# Shaping a minibinder for a PTS EIIA type-2 domain

The target is a PTS EIIA type-2 domain-containing protein from a Poribacteria bacterium. Its binding site is a mostly helical surface, completed by a strand and nearby loops, and its partner is a minibinder of 65 residues.

Target sequence: MNLSEALMAGGIKELSSSEKYGAINELIELADQKGLLNDKAKFKEAVVNRERQQSTGLENGVAVPHALSEGVREVFACLGISKDGVEFQTLDGKPAKLIFLIGAPPAMNTDYLSVLSKVARMFIRPEMRRKVLEAPSPEDVMRIIKEEELRMSGGVLFR

Starting binder sequence: QSVDLPDFILAAYLLRLGEDEILAFGKAFRKEGKIKNEEEFIEAAKKYDIDEEKAVKIAKEIFKQ

In silico complex, binder last:
């Protein structure tokens, strides 16, 4: 499963909260509004429990809160963007600006790992982080991601 | 589209996947034939600067009966 497919399900939004669990809740509410959750409370508990074990706030302004939960109907990704940043107890102490909430039912663990892996591969690149942060709209963010997916999977189209 | 072993290890490192998460996915990869033995997992983990002691421990559990 490609990241763009998961994001088509969950969506992309600008975050209002500057706090970790407020931002996570905004993205859980987005997933719920999209009809992705069988049991919102169960999914929220799973995400919060995972986050409390070890922060998913990485370096360079990226965080990836995630969980497998029976409360999730299908694999999804929600991207929250915060230009001012969210306090996320990241590895480098900097605020998170790109926050990927990823959820899946336990039976879809392969697609779940595929989406997680693609976030990692794509956003290790500084140019991708910059392009998404500078994008003027969710539609442009989606276009940027789809273009990078095509480059990563095809190669022939760009030789 | 499919996830291979280097992509899995990179994801585990960059996303700070928990030991239980890495183990569950590693067992799935073994079952699908995507990793053959402990050494293959450990070599992939070394490529991404994952702690060797942690990689050895997880590799042993992946291939444990």
């Amino acid at each position: 499963m490609n990241l763009s497919e998961a994001l088509m399900a969950g969506g992309i939004k600008e975050l209002s909260s500057s706090e970790k669990y407020g931002a996570i809740n905004e993205l859980i509410e987005l997933a719920d509004q999209k009809g992705l959750l069988n049991d919102k409370a169960k999914f929220k508990e799973a995400v919060v429990n995972r986050e409390r074990q070890q922060s998913t706030g990485l370096e360079n302004g990226v965080a990836v809160p995630h969980a497998l939960s029976e409360g999730v109907r299908e694999v999804f990704a929600c991207l929250g963007i915060s230009k001012d940043g969210v306090e996320f107890q990241t590895l480098d102490g900097k605020p998170a600006k790109l926050i990927f909430l990823i959820g899946a039912p336990p039976a879809m663990n392969t697609d779940y790992l595929s989406v997680l892996s693609k976030v990692a591969r794509m956003f290790i690149r500084p140019e991708m982080r910059r392009k998404v942060l500078e994008a003027p709209s969710p539609e442009d963010v989606m276009r940027i991601i789809k273009e990078e997916e095509l480059r990563m999977s095809g190669g022939v189209l760009f030789r | 589209q499919s996830v291979d072993l280097p992509d899995f290890i990179l994801a585990a490192y960059l996303l700070r996947l928990g030991e239980d998460e890495i183990l569950a996915f590693g067992k799935a990869f073994r079952k699908e034939g995507k990793i053959k033995n402990e050494e293959e997992f450990i070599e992939a983990a070394k490529k991404y600067d994952i702690d060797e002691e942690k990689a050895v421990k997880i590799a042993k559990e992946i291939f444990k009966q």

All structures and binding outcomes described here come from computation, and none has been measured.

In the starting design, the binder's N-terminal loop lies beside target Leu113 and Ser114. Binder helix 1 follows the target helix that carries Leu113, Leu116, Ser117, Ala120 and Arg121, while binder helix 2 reaches target Arg50, His66, Tyr112 and Leu113. Each variant is made from, and compared with, the baseline, meaning the best design up to that point.

## The N-terminal loop and the start of helix 1

V3P is predicted to bind better than the starting design. Binder Val3 rests against target Leu113 and Ser114, and proline keeps these contacts while also reaching Thr110. Elsewhere, binder Gln1 loses a backbone hydrogen bond to target Ser114, and binder Asp7 loses its packing against Arg121 but retains the salt bridge. Proline restricts the backbone, so it may hold the loop in a shape that suits the target helix. Pro3 enters the baseline.

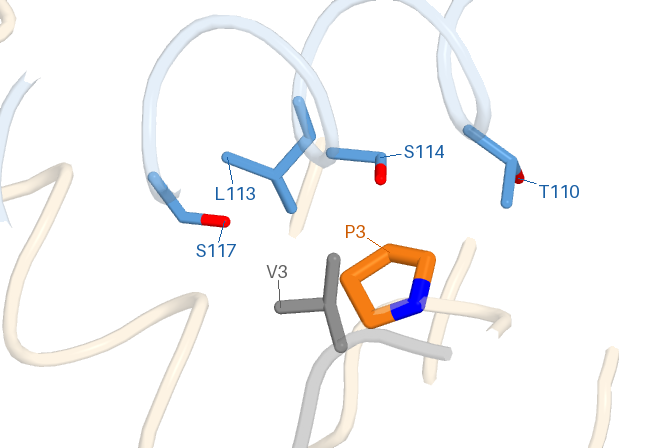
V3P beside target Thr110, Leu113 and Ser114, with the old side chain in gray, the new one in orange and target residues in blue. Here and below, any dashes link polar atoms that lie close in one sampled model; the text follows the consensus of the predictions, so the two can differ.

P6D+L10F outperforms the baseline in silico by a large margin. Binder Pro6 and Leu10 only graze target Arg121. Asp6 forms a salt bridge and a backbone hydrogen bond with that arginine, and Phe10 lies against target Ala120, Arg121 and Ile124. Arginine offers a charged tip for a carboxylate and a hydrocarbon stem for a ring, so the replacements plausibly complement each other. This variant cannot divide the credit between them, and both are carried forward.

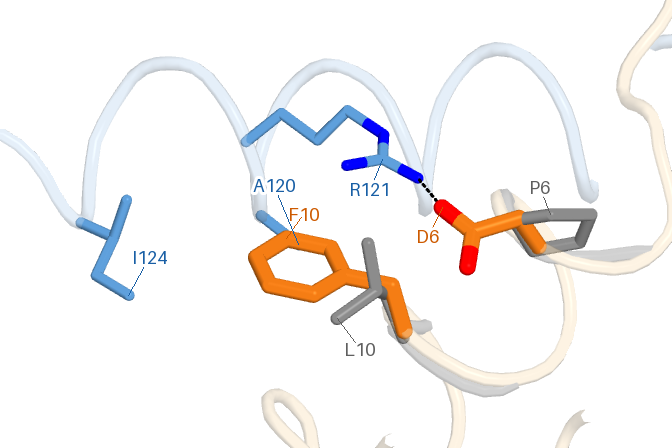
P6D+L10F with target Ala120, Arg121 and Ile124.

D7V is expected to be a much weaker binder. In the baseline, binder Asp7 makes a salt bridge with target Arg121, which valine cannot do. The variant yields no reliable model of the complex, so its contacts cannot be described. A reasonable inference is that Asp6 alone does not satisfy this part of the site. Asp7 stays.

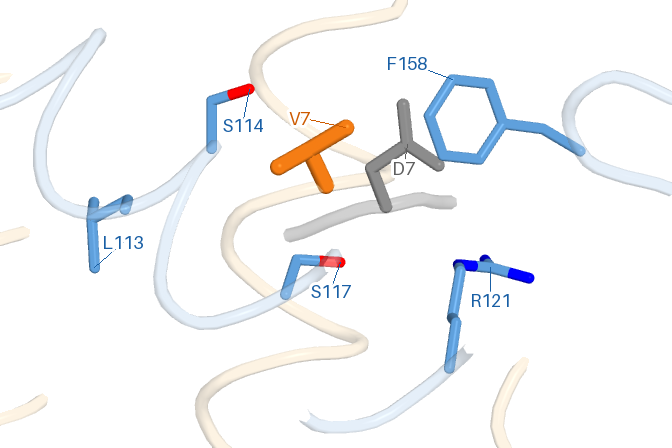
D7V with target Ser114, Ser117 and Arg121 among the surrounding residues.

P3V, which restores the original residue, is predicted to be strongly deleterious. Valine meets the same target residues as proline: Thr110, Leu113 and Ser114. The differences lie farther away, where binder Phe10 and Leu14 both lose target Ile124 and binder Phe25 gains target Leu68. The local contacts do not explain the result, though proline may influence how the whole of helix 1 sits. The baseline keeps Pro3.

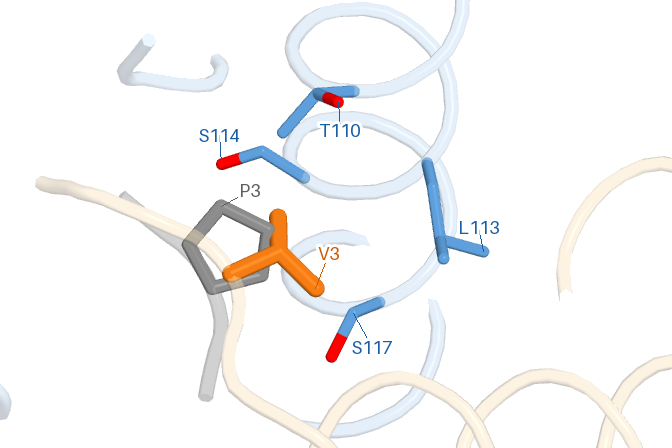
P3V with target Thr110, Leu113, Ser114 and Ser117.

## The nonpolar faces of the helices

L15N+F25L is predicted to bind far worse and is not kept. Binder Leu15, in helix 1, sits on a nonpolar patch made of target Val64, Leu116 and Ala120. Asn15 gives up Ala120 and adds a hydrogen bond to the backbone of Leu116. In helix 2, Leu25 retains the contacts of Phe25 with target Asn109, Tyr112 and Leu113.

Helix 1 also changes partners: binder Asp7 and Phe10 gain contacts with target Ser117, but Asp6 loses its salt bridge, Phe10 loses Ile124 and Leu14 loses Ala120. Burying a polar amide may cost more than its hydrogen bond repays, although the smaller side chain at position 25 could share the blame.

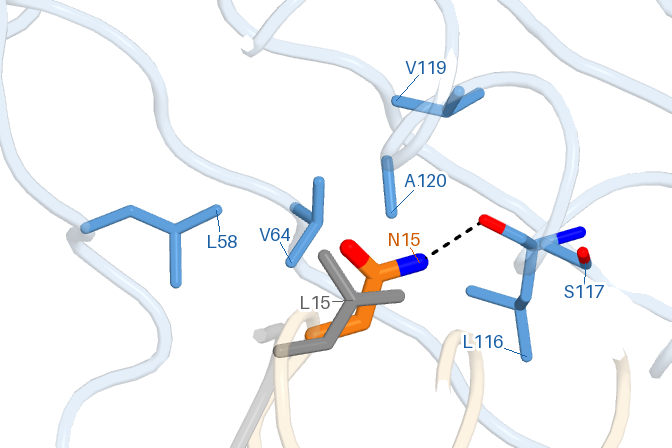
L15N with target Val64, Leu116, Ser117 and Ala120.

F10I underperforms heavily in silico. Binder Phe10 spans target Ala120, Arg121 and Ile124, whereas isoleucine reaches only Arg121, and the salt bridge from binder Asp6 disappears too. Being hydrophobic is apparently not enough here. The broad ring probably covers the helix surface better and may steady the arginine for its acidic partner. Phe10 remains.

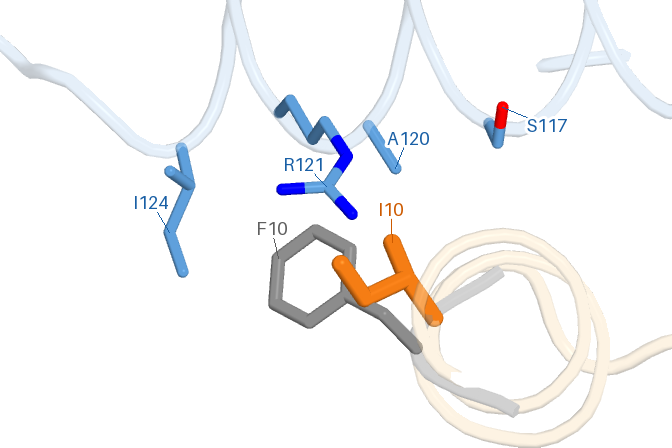
F10I with target Ser117, Ala120, Arg121 and Ile124.

L14A is expected to be a much stronger binder. Binder Leu14 contacts target Ala120 and Ile124, while alanine only brushes Leu58 and Ala120. Binder Arg16 also loses its contact with target Gln54. The contacts alone do not account for the gain. One possibility is that leucine crowds the space beside Phe10, one helical turn away, and that a small, helix-favoring alanine lets the surfaces settle together. Ala14 joins the baseline.

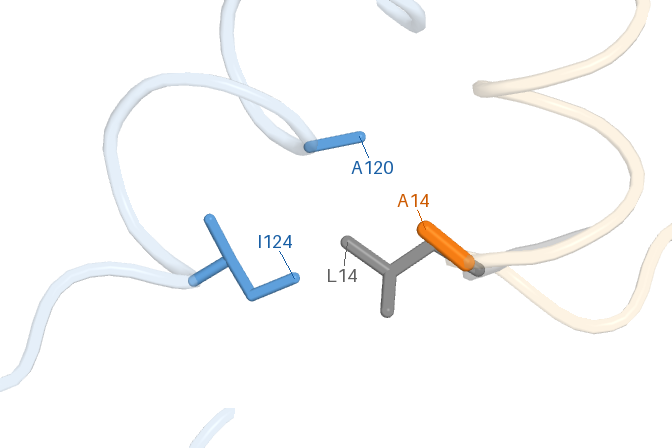
L14A with target Ala120 and Ile124.

## The binder's N-terminus

Q1N is predicted to be neutral. Binder Gln1 makes only glancing contact with target Met1 and Ser114, and the same is true of asparagine. Shortening an amide side chain seems to matter little at such a loosely engaged chain end, and the baseline is unchanged.

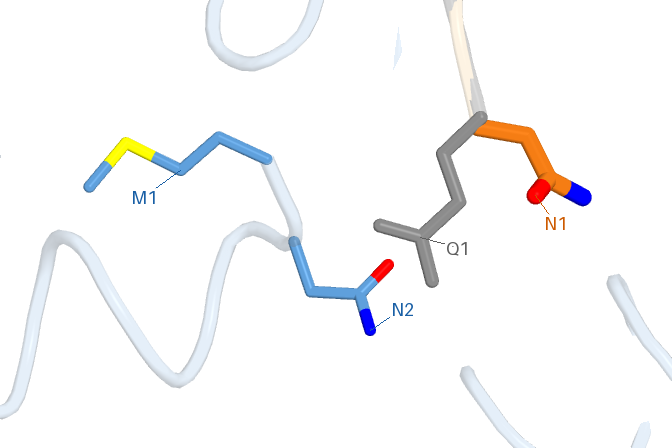
Q1N with target Met1 and Asn2.

Q1E performs about as well as the baseline in silico. Glutamate has nearly the shape of glutamine but carries a negative charge, and it too just skims target Met1 and Ser114. The charge finds no salt bridge partner, which may be why it adds nothing. Gln1 is retained.

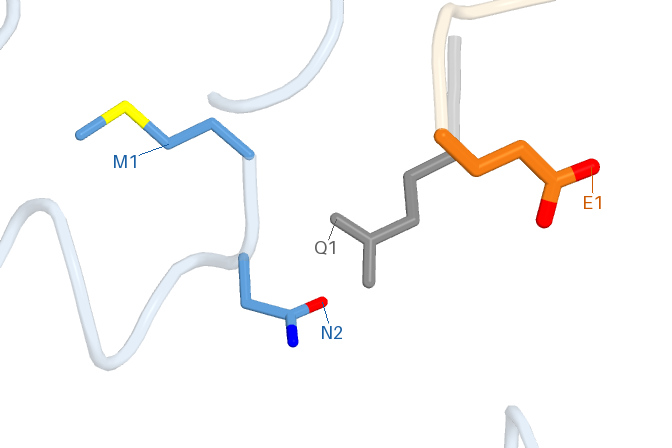
Q1E with target Met1 and Asn2.

## Around target Arg50 and Arg121

E21Y is predicted to bind much worse. Binder Glu21, in helix 2, lies against target Arg50, forms a salt bridge with it and hydrogen bonds to His66. With tyrosine, the binder cannot be placed on the target with confidence. The likely cause is that a bulky, neutral ring cannot stand in for a carboxylate at this polar site, so the baseline keeps Glu21.

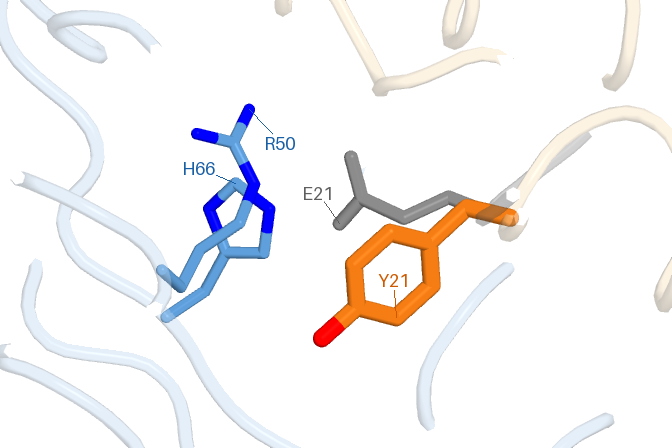
E21Y with target Arg50 and His66.

For F10N, the prediction is strongly deleterious. The close fit of binder Phe10 against target Ala120, Arg121 and Ile124 gives way to faint contacts with Ser117, Ala120 and Arg121. Binder Asp6 again loses its salt bridge, while Pro3 loses target Leu113 and Phe25 loses target Leu116. Both a branched nonpolar residue and a small polar one fall short here, which suggests that the size and flat shape of the ring matter. Phe10 stays.

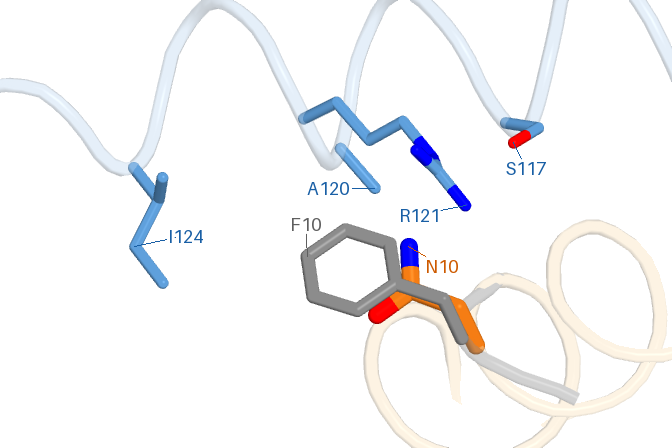
F10N with target Ser117, Ala120, Arg121 and Ile124.

## The loop beside target Thr110

P3V, now made on the baseline containing Ala14, is expected to be a weaker binder, though by a smaller margin than before. Both side chains touch target Thr110, Leu113 and Ser114, and nothing changes elsewhere, so the contacts offer no explanation. Proline is preferred in every background where the two are compared, consistent with a benefit from a stiffer loop, and it is retained.

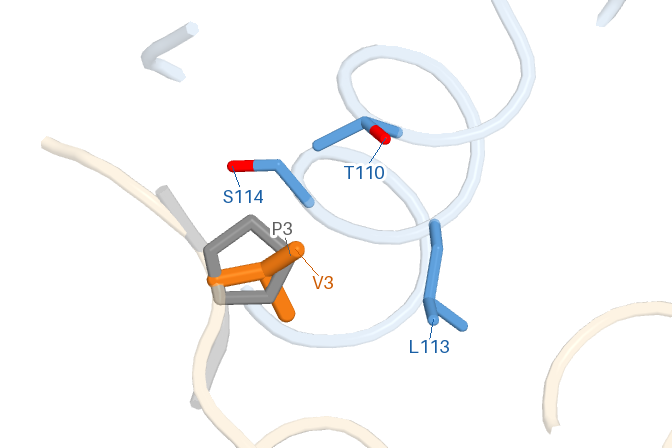
P3V with target Thr110, Leu113 and Ser114.

S2A leaves predicted binding about where it was and is not adopted. Serine and alanine each sit at the fringe of target Thr110, so the hydroxyl appears dispensable. Binder Phe25 loses its contact with target Leu116 at no evident cost, a reminder that a lost contact need not change the outcome.

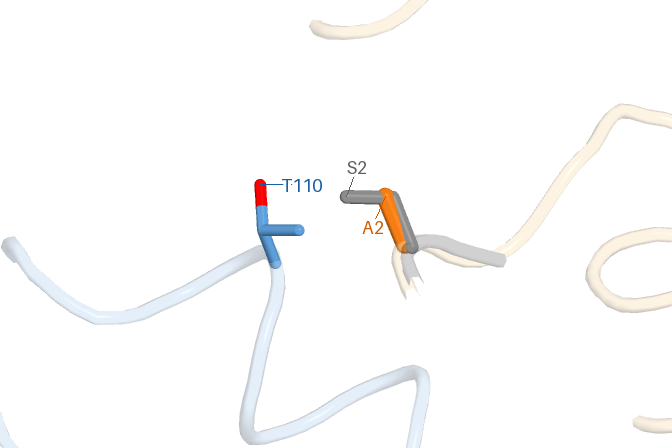
S2A with target Thr110.

## The end of helix 1, the connecting loop and helix 2

L15F greatly underperforms the baseline in silico. Phenylalanine keeps the contacts of binder Leu15 with target Val64, Leu116 and Ala120, extends to Leu58 and Val119, and gains a backbone hydrogen bond to Arg50. Binder Arg16 also regains target Gln54.

These gains come with losses across the interface: binder Pro3 parts from target Leu113, Phe10 from Ile124 and Phe25 from Leu116. The larger ring may act as a wedge, making more contact locally while disturbing the overall fit. Leu15 remains.

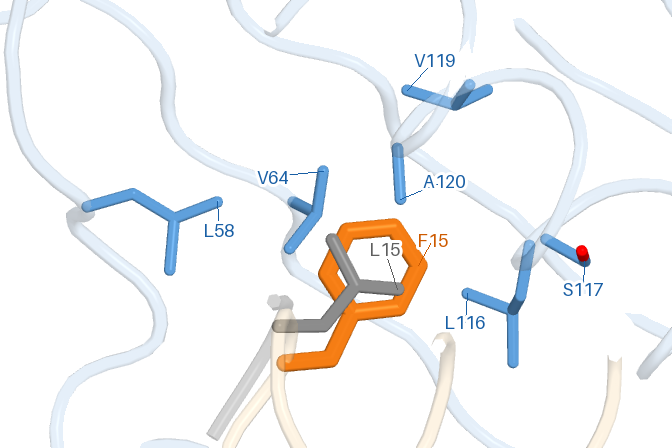
L15F with target Leu58, Val64, Leu116, Val119 and Ala120.

G18T+F29L is predicted to be neutral. In the loop between the binder helices, Gly18 has only marginal contact with target Arg50 and Gln54, whereas threonine rests against Gln53. In helix 2, Leu29 meets target Leu113 just as Phe29 does. Both positions seem tolerant, although opposing effects could be cancelling. Neither replacement is carried forward.

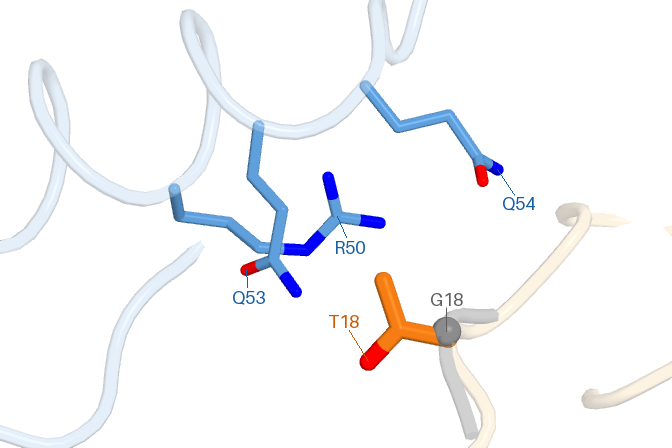
G18T with target Arg50, Gln53 and Gln54.

L15M+F29L is expected to be a far weaker binder and is set aside. Like Leu15, binder Met15 contacts target Val64, Leu116 and Ala120, and Leu29 still meets Leu113, so the contacts do not reveal the cause. Because F29L is tolerated alongside G18T, suspicion falls on methionine, whose flexible, unbranched chain may fit the patch less snugly. L15M is not tested alone, however, so this remains an inference.

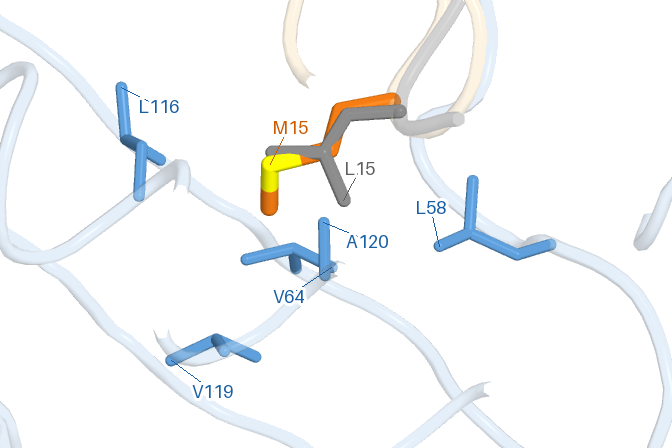
L15M with target Leu58, Val64, Leu116, Val119 and Ala120.

## The interface as a whole

The best design overall is V3P+P6D+L10F+L14A. It is predicted to bind far better than the starting design, and its interface is modelled with confidence.

Final binder sequence: QSPDLDDFIFAAYALRLGEDEILAFGKAFRKEGKIKNEEEFIEAAKKYDIDEEKAVKIAKEIFKQ

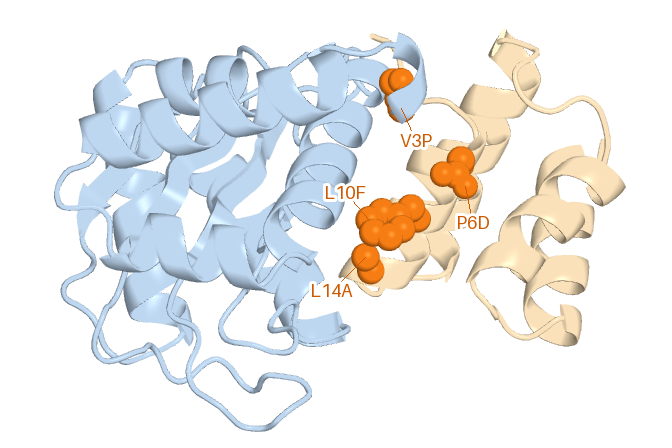
The final complex, with the target in pale blue, the binder in pale orange and the side chains that differ from the start as orange spheres.

The predictions favor acidic side chains facing the target's arginines: binder Asp6 and Asp7 at Arg121, and Glu21 at Arg50 and His66. They also favor nonpolar side chains of particular sizes along helix 1, with an aromatic ring at position 10 over target Ala120, Arg121 and Ile124, a small alanine at 14, and leucine at 15 against Val64, Leu116 and Ala120. Proline is preferred at position 3, where it joins binder Phe8, Phe25 and Phe29 around target Leu113, although the contributions of those phenylalanines are not isolated.

Binder positions 1 and 2, and possibly 18 and 29, appear to allow some variation. The predictions argue against removing the carboxylate at 7 or 21, giving up the ring at 10, or returning to valine at 3 or leucine at 14. They also disfavor an aromatic ring at 15 and, less certainly, asparagine or methionine there.